# A helical minibinder on the surface of NusB

The surface that the binder covered on NusB, a bacterial transcription antitermination protein, was formed mostly by helices. It combined aromatic and aliphatic side chains with several charged residues and stretches of loop. The binder was a 63-residue miniprotein of two helices joined by a loop.

Target sequence: MSTKKSVFTDDPRHIARRVALATLFSWGFLSQNLDECQQYAESVIEAKDYDIDLAKFLIKGVTENIDTLDGFVGYVAREYPVEQMAKVDLIATRIALFEVMIAKNSPLKVAVDEAVLLAKEFGGDGSGKFVNGVLGSIAKLLNLG

Starting binder: MSSRRRRREIRRARRKLEDAESFNRMMRRRSRKGGGSDSIDAMLRILSVAMDALEERLRRLER

The predicted pose of the binder on its target:
């Protein structure tokens, strides 16, 4: 089918983060509940054999803590408001921050690497670099290691 | 629904529609420049559904 996609990881946890990002993206626009958005996201990205529990955990964690997570982002991005960030970049950043700052279930490097992969896959040409820079600034300012 | 709540819902839906349209233009530009990918196609599908749904919601709220 698509040889352009042959290098993608089959890691169920990485696939879960892809599902979480697509879910949160559609939830920002649609009048559907999170379960419906997740089912839709699974369909459009053709996700299978993934860590469903991790995806649900990330989706719930980000949506329940969105003001706090955006506060961390706004702390470093003083020159322009969070609402001016590209949606994909913001969502990838929110996921990483939730895992590191709130859930504390992932080492910083892992969370950043995953967010950069999401930004490169779903975002624009500069998204990976931007997300990496924002998360690095937040980590340095908040002394996260 | 009260008039104040109705006006608030209209403003919210319009903002979402404008955001979706802007994002859609950006993603379509990237698709043409860099060639298609499954992830870009997925995001375009989400945006298409979102824009249709928001337009329908605005039609109901405004008339």
């Amino acid at each position: 089918m698509s040889t352009k996609k042959s290098v993608f990881t089959d890691d169920p946890r990485h696939i879960a983060r892809r599902v979480a990002l697509a879910t949160l993206f559609s939830w920002g626009f649609l009048s559907q509940n999170l379960d419906e958005c997740q089912q839709y996201a699974e369909s459009v990205i053709e996700a299978k054999d993934y860590d469903i529990d991790l995806a649900k955990f990330l989706i719930k964690g980000v949506t329940e803590n969105i003001d706090t997570l955006d506060g961390f982002v706004g702390y470093v991005a003083r020159e322009y408001p969070v609402e001016q960030m590209a949606k994909v970049d913001l969502i990838a950043t929110r996921i990483a921050l939730f895992e590191v700052m709130i859930a504390k279930n992932s080492p910083l490097k892992v969370a950043v690497d995953e967010a950069v992969l999401l930004a490169k896959e779903f975002g624009g040409d500069g998204s990976g670099k931007f997300v990496n820079g924002v998360l690095g600034s937040i980590a340095k300012l908040l002394n996260l290691g | 629904m009260s008039s104040r709540r109705r006006r608030r819902e209209i403003r919210r839906a319009r903002r979402k529609l404008e955001d979706a349209e802007s994002f859609n233009r950006m993603m379509r530009r990237r698709s043409r420049k860099g060639g298609g990918s499954d992830s870009i196609d997925a995001m375009l599908r989400i945006l298409s559904v979102a824009m249709d749904a928001l337009e329908e919601r605005l039609r109901r709220l405004e008339r």

Nothing here rests on a binding experiment: every structure and every effect was computed.

In the starting model, binder helix 2 supplied most of the contacts. Its Met43, Ile46 and Leu47 gathered around target Phe25, while its Ser39 lay against target Glu121 and Phe122, and its Val49 against target Tyr40. From helix 1, Ala20 met target Phe29, and Phe23 met target Phe25, Lys87 and Val88. Each trial introduced mutations into the parent, meaning the best binder so far, and was judged against it.

## The two helices against the target

In trial 1, Met27Arg ranked far worse. The methionine, on helix 1, had only grazed target Phe122, yet the arginine variant could not be placed reliably on the target. A charge may have been unwelcome beside that aromatic ring, but so faint a contact did not explain so large a penalty.

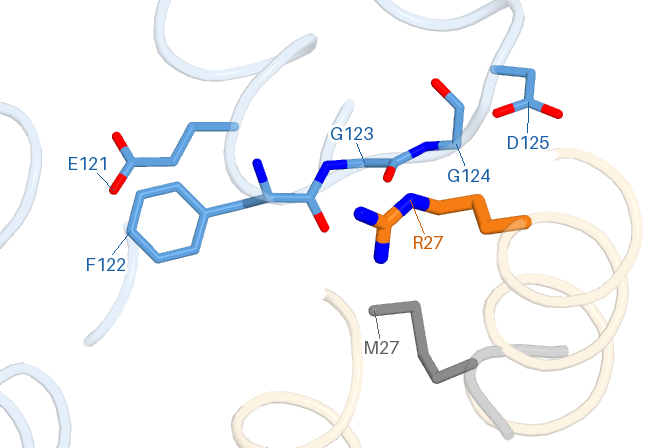
Met27Arg overlaid on the parent's pose, with the old side chain in gray, the new one in orange and target residues Glu121 to Asp125 in blue. Here and below, any dashes link polar atoms that lie close in one sampled model; a bond that most other predictions lack is treated as absent in the text.

Ala50Val, in trial 2, was strongly favored by the calculation and became the parent. On helix 2, the alanine had touched target Phe29, whereas valine reached target Leu30 as well. Binder Leu54 also settled against Leu30, binder Arg57 hydrogen-bonded to its backbone, and binder Met27 met target Gly123, although binder Ser39 lost its hydrogen bond to target Glu121. The added methyl groups probably filled a hydrophobic space that alanine had left open.

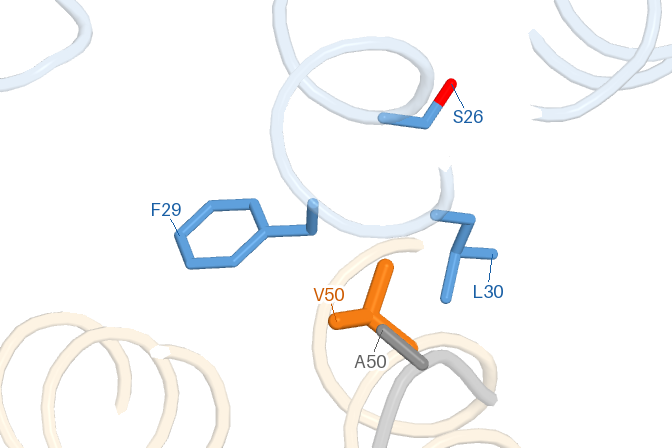
Ala50Val beside target Ser26, Phe29 and Leu30.

Trial 3 tested Asp19Asn + Asp38Ala, and computed binding went down. Asp19 on helix 1 had rested on target Phe29 and formed a salt bridge with target Lys87, while Asp38 on helix 2 had merely brushed target Arg18. Neither replacement held a steady contact. Losing negative charge near these basic residues was a plausible cause, though the two mutations were not separated.

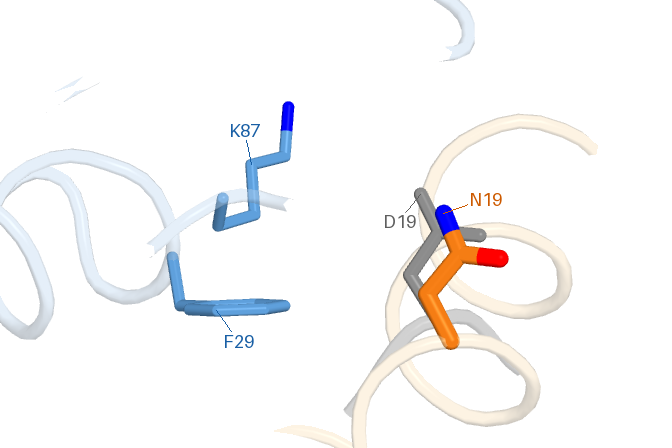
Asp19Asn with target Phe29 and Lys87.

With Ile40Met in trial 4, the modelled interface deteriorated sharply. The isoleucine, early in helix 2, had hardly reached target Glu121, and methionine found no lasting partner. Losses appeared on helix 1, where Phe23, Met26 and Met27 parted from target Val88, Gly124 and Gly123, respectively. This suggested that a residue with little direct contact could still influence how the helices sat.

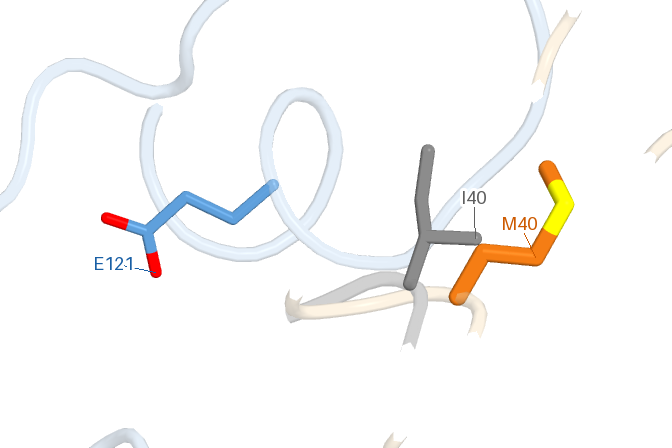
Ile40Met near target Glu121.

Val49Gln + Leu54Met, in trial 5, was predicted to be highly deleterious. Glutamine still lay on target Tyr40, but offered the ring a more polar neighbor. Farther along helix 2, methionine contacted target Phe29 instead of Leu30, and binder Ala53 and Arg57 also lost their hold on Leu30. Either change could have been responsible.

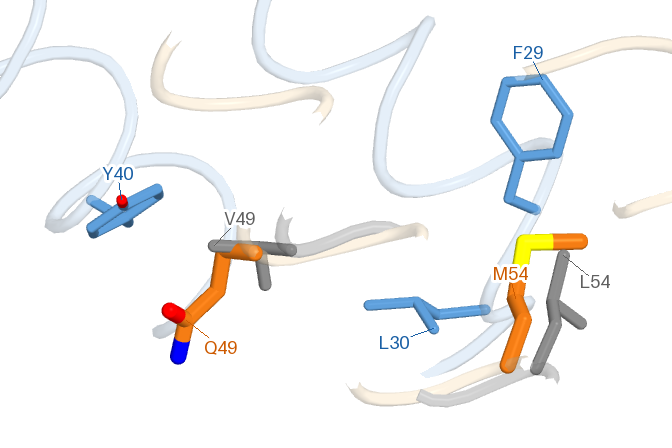
Val49Gln + Leu54Met with target Phe29, Leu30 and Tyr40.

## Around target Phe25 and Phe29

In trial 6, Leu47Phe was strongly disfavored. Leucine, in the middle of helix 2, had sat against target Phe25, and with phenylalanine the calculation found no dependable binding arrangement. Since both side chains are hydrophobic, the likely difficulty was the size and shape of the ring.

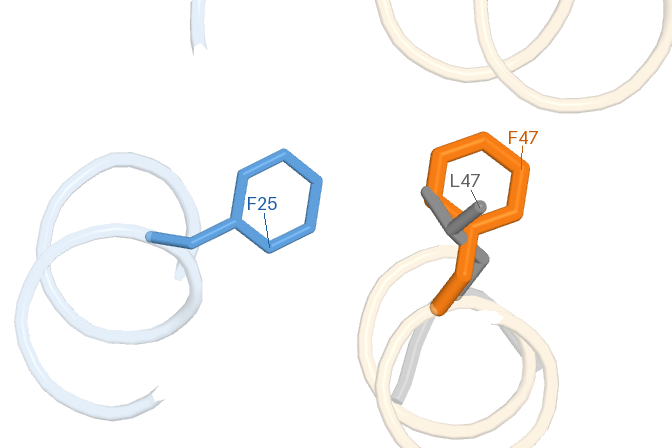
Leu47Phe next to target Phe25.

Asp19Phe + Phe23Leu sent computed binding steeply down in trial 7. In the parent, these helix 1 positions had provided the salt bridge to target Lys87 and packing against target Phe25, Phe29 and Val88. The pair removed a charge and redistributed bulk, but the variant's placement was too uncertain to show which mattered.

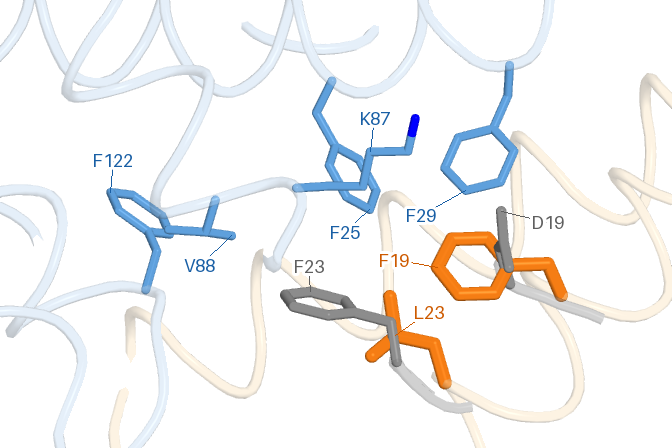
Asp19Phe + Phe23Leu among target Phe25, Phe29, Lys87, Val88 and Phe122.

Trial 8, Asp19Gly + Ala20Gly, ranked far below the parent. Both original residues had leaned on target Phe29, and no trustworthy complex emerged without them. Adjacent glycines remove side-chain packing and tend to loosen a helix, and both effects may have contributed.

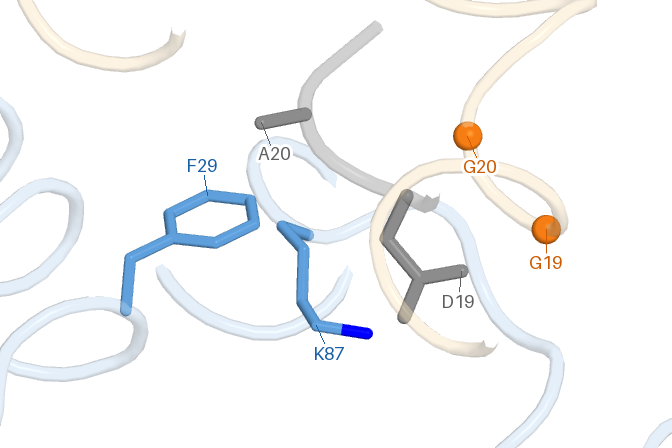
Asp19Gly + Ala20Gly overlaid on the parent's pose, with target Phe29 and Lys87.

Phe23Trp + Ile46Asn was disfavored in trial 9. Tryptophan kept target Phe25 and exchanged target Val88 for Phe29, Ala86 and Lys87. On helix 2, isoleucine had spanned target Ala22, Phe25, Tyr40 and Val44. Asparagine retained Val44 and hydrogen-bonded to the Ala22 backbone, but left both rings. A polar group in this hydrophobic site may have cost more than its hydrogen bond returned, although the tryptophan's share was unknown.

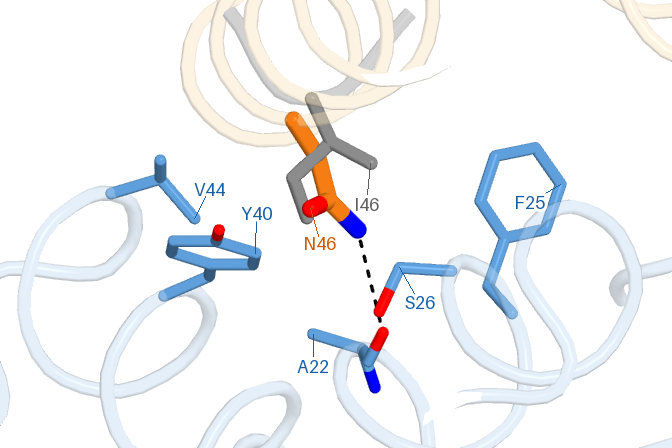
Ile46Asn among target Ala22, Phe25, Ser26, Tyr40 and Val44.

For Phe23Lys + Leu47Phe, in trial 10, the predicted effect was severely deleterious. Both parent residues had touched target Phe25, and the variant had no well-defined position. Lysine might have been repelled by target Lys87, but Leu47Phe alone had already produced this kind of result.

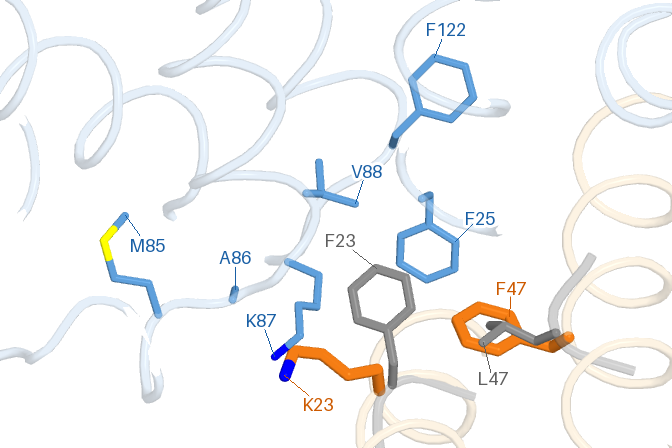
Phe23Lys + Leu47Phe overlaid on the parent's pose, with target Phe25, Met85 to Val88, and Phe122.

## The target's glycine loop and Lys87

Trial 11 introduced Arg30Gln + Val50Thr, which ranked far worse. Arg30 on helix 1 had hydrogen-bonded to the backbone of target Lys120 and Gly123, whereas glutamine only skimmed target Gly123 and Gly124. Threonine kept valine's contacts with target Phe29 and Leu30 and added a hydrogen bond to target Ser26. Burying its hydroxyl may have been costly, but that could not be separated from the change at the loop.

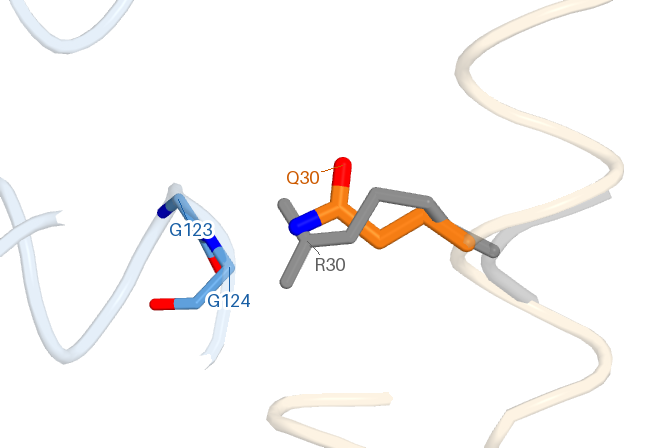
Arg30Gln near target Gly123 and Gly124, with the parent overlaid on the variant's pose.

Trial 12 introduced Phe23Glu + Arg30Val, which ranked better and was carried forward. Glutamate stayed on target Phe25, gave up target Val88, and reached target Phe29 and Lys87. Its methylene groups could pack on the rings and its charge may have suited the lysine, though no salt bridge was seen. Valine rested on target Gly124, so the arginine's hydrogen bonds were dispensable in this setting. Binder Lys16 also gained a hydrogen bond to the backbone of target Gly28, and binder Leu47 reached Phe29. Neither mutation could be credited alone.

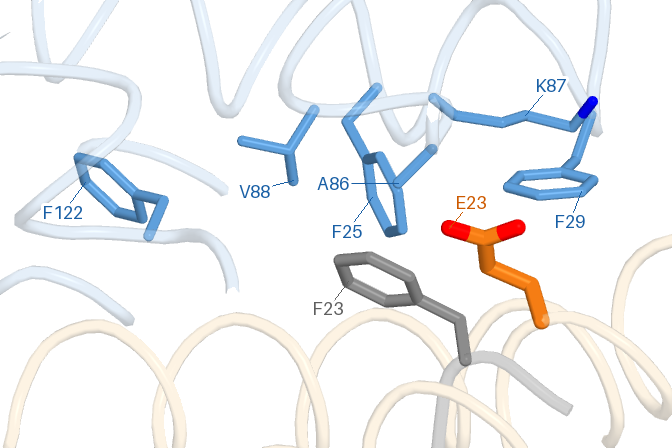
Phe23Glu with target Phe25, Phe29, Ala86, Lys87, Val88 and Phe122.

## The start and middle of binder helix 2

In trial 13, Ser39Tyr + Leu47Phe lowered computed binding greatly. Tyrosine preserved serine's hydrogen bond to target Arg18 and its packing on target Glu121 and Phe122, and extended to target Ile45. Phenylalanine touched target Phe25 and Phe29, as leucine had. Binder Ile46, however, left target Ala22, and binder Lys16 left Phe29. The added bulk may have displaced existing packing even as it made new contacts.

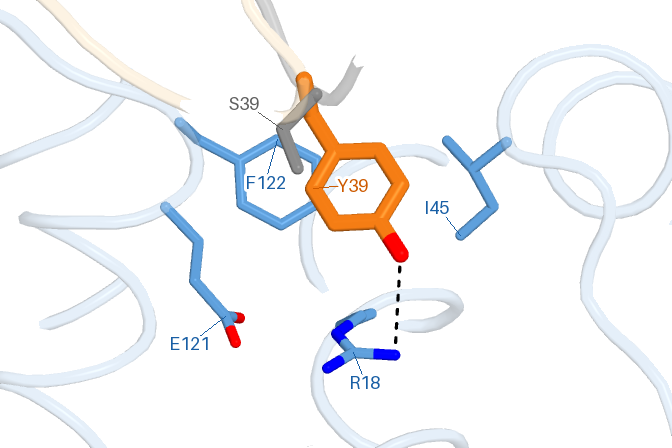
Ser39Tyr with target Arg18, Ile45, Glu121 and Phe122.

Ser37His + Met43Ala was heavily disfavored in trial 14. Ser37, in the binder's loop, had made only glancing contact, and histidine made none that persisted. Met43 had lain across target Leu21, Phe25 and Phe122, while alanine scarcely reached the rings. An emptied hydrophobic space seemed the likelier explanation, although it was not tested separately.

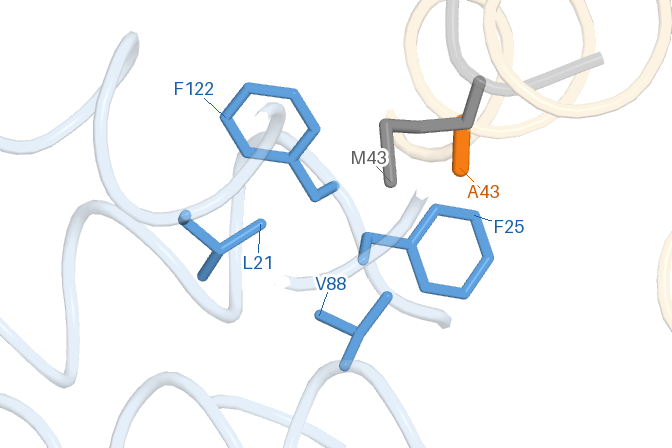
Met43Ala among target Leu21, Phe25, Val88 and Phe122.

Lys16Arg + Leu47Tyr, in trial 15, ranked much worse. Lys16 on helix 1 had engaged target Gly28 and Phe29, and Leu47 had bridged target Phe25 and Phe29. The variant could not be positioned with confidence. The result was consistent with a poor fit for rings at binder position 47, without excluding an effect of the arginine.

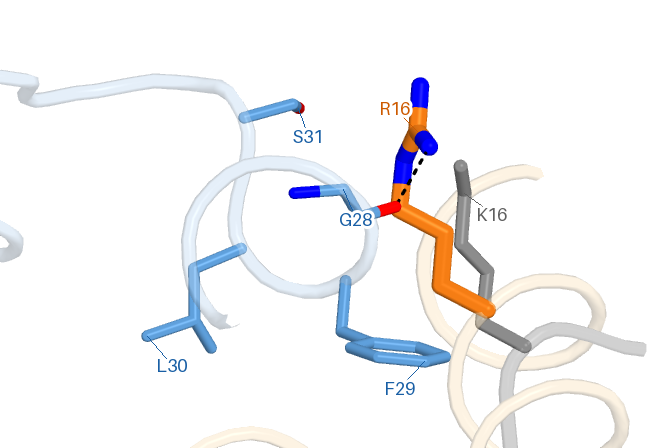
Lys16Arg beside target Gly28, Phe29, Leu30 and Ser31.

Under Ser39Gly + Leu47Phe in trial 16, the modelled interface deteriorated greatly. Glycine lost the hydrogen bond to target Arg18 and most of the contact with target Glu121 and Phe122. Phenylalanine kept leucine's partners, but binder Ala42 and Ile46 separated from target Val44 and Tyr40, respectively. The ring, a more flexible helix start, or both may have unsettled helix 2.

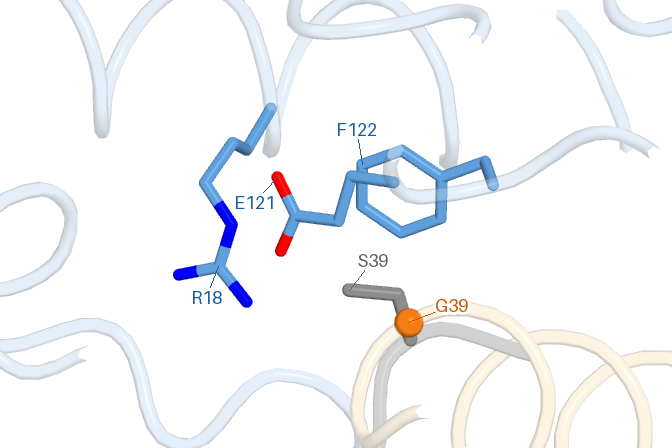
Ser39Gly with target Arg18, Glu121 and Phe122.

Trial 17, Ile46Leu + Leu47Asn, was predicted to be deleterious. The new leucine touched the same target residues as isoleucine, whereas asparagine kept target Phe25 but lost Phe29. A polar amide was probably a poor partner for those rings, though altered branching at binder position 46 could also have mattered.

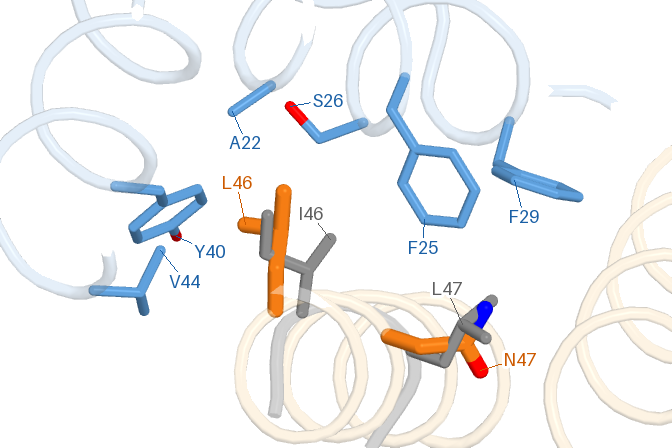
Ile46Leu + Leu47Asn with target Ala22, Phe25, Ser26, Phe29, Tyr40 and Val44.

## Around target Glu36 and Tyr40

With Val49Trp + Ala53Lys in trial 18, the modelled interface improved, and both mutations were kept. Valine had contacted only target Tyr40, while tryptophan also covered target Leu30, Glu36 and Cys37. One turn along helix 2, an alanine that had just brushed target Leu30 gave way to a lysine that formed a salt bridge with target Glu36. Binder Asp19 also regained its salt bridge with target Lys87. Broader packing and complementary charge were both plausible contributors.

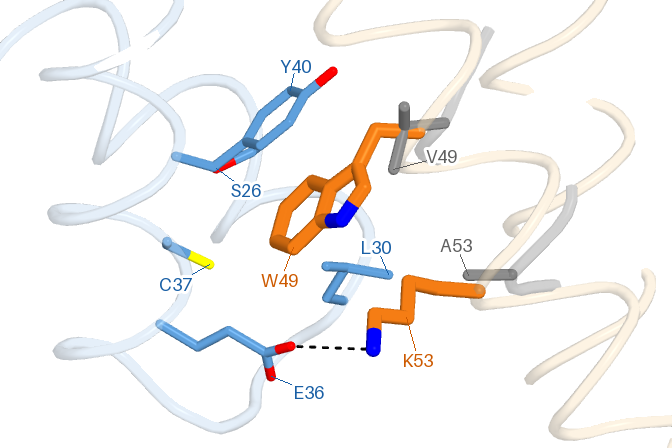
Val49Trp + Ala53Lys with target Ser26, Leu30, Glu36, Cys37 and Tyr40.

## The interface as a whole

The best design came from trial 18 and carried Phe23Glu + Arg30Val + Val49Trp + Ala50Val + Ala53Lys. It ranked far better than the start, and its interface was predicted with confidence.

Final binder: MSSRRRRREIRRARRKLEDAESENRMMRRVSRKGGGSDSIDAMLRILSWVMDKLEERLRRLER

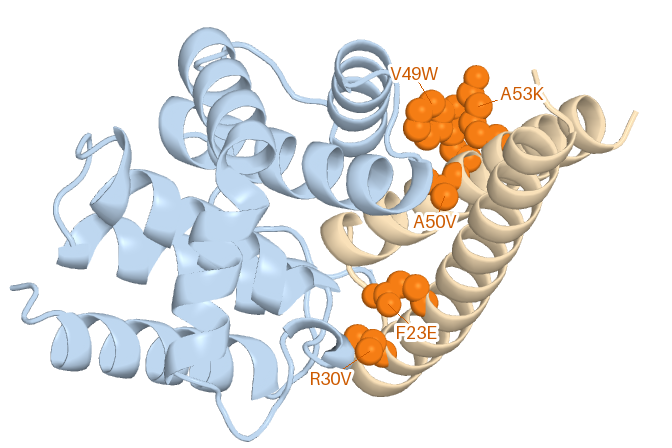
The final complex, with the target in pale blue, the binder in pale orange and side chains that differ from the start as orange spheres.

The predictions favored a nonpolar, nonaromatic core on binder helix 2, with Met43, Ile46, Leu47 and Val50 covering the target's Phe25, Phe29, Leu30 and Phe122. Valine at binder position 50 was the only gain traced to a single mutation. Around this core, they favored binder Trp49 together with Lys53 facing target Tyr40 and Glu36, and binder Glu23 together with Val30 facing target Lys87 and the glycine loop. Paired mutations also supported, less directly, keeping the binder's acidic Asp19, small Ala20, hydrogen-bonding Ser39 and aliphatic Leu54.

The predictions disfavored every variant with an aromatic ring at binder position 47, as well as arginine at 27 and methionine at 40. They also went against combinations that put polar side chains at binder positions 46, 47 or 50, shortened Met43, or introduced glycine into the helices. In these models, new hydrogen bonds within the hydrophobic patch did not rescue the variants that made them.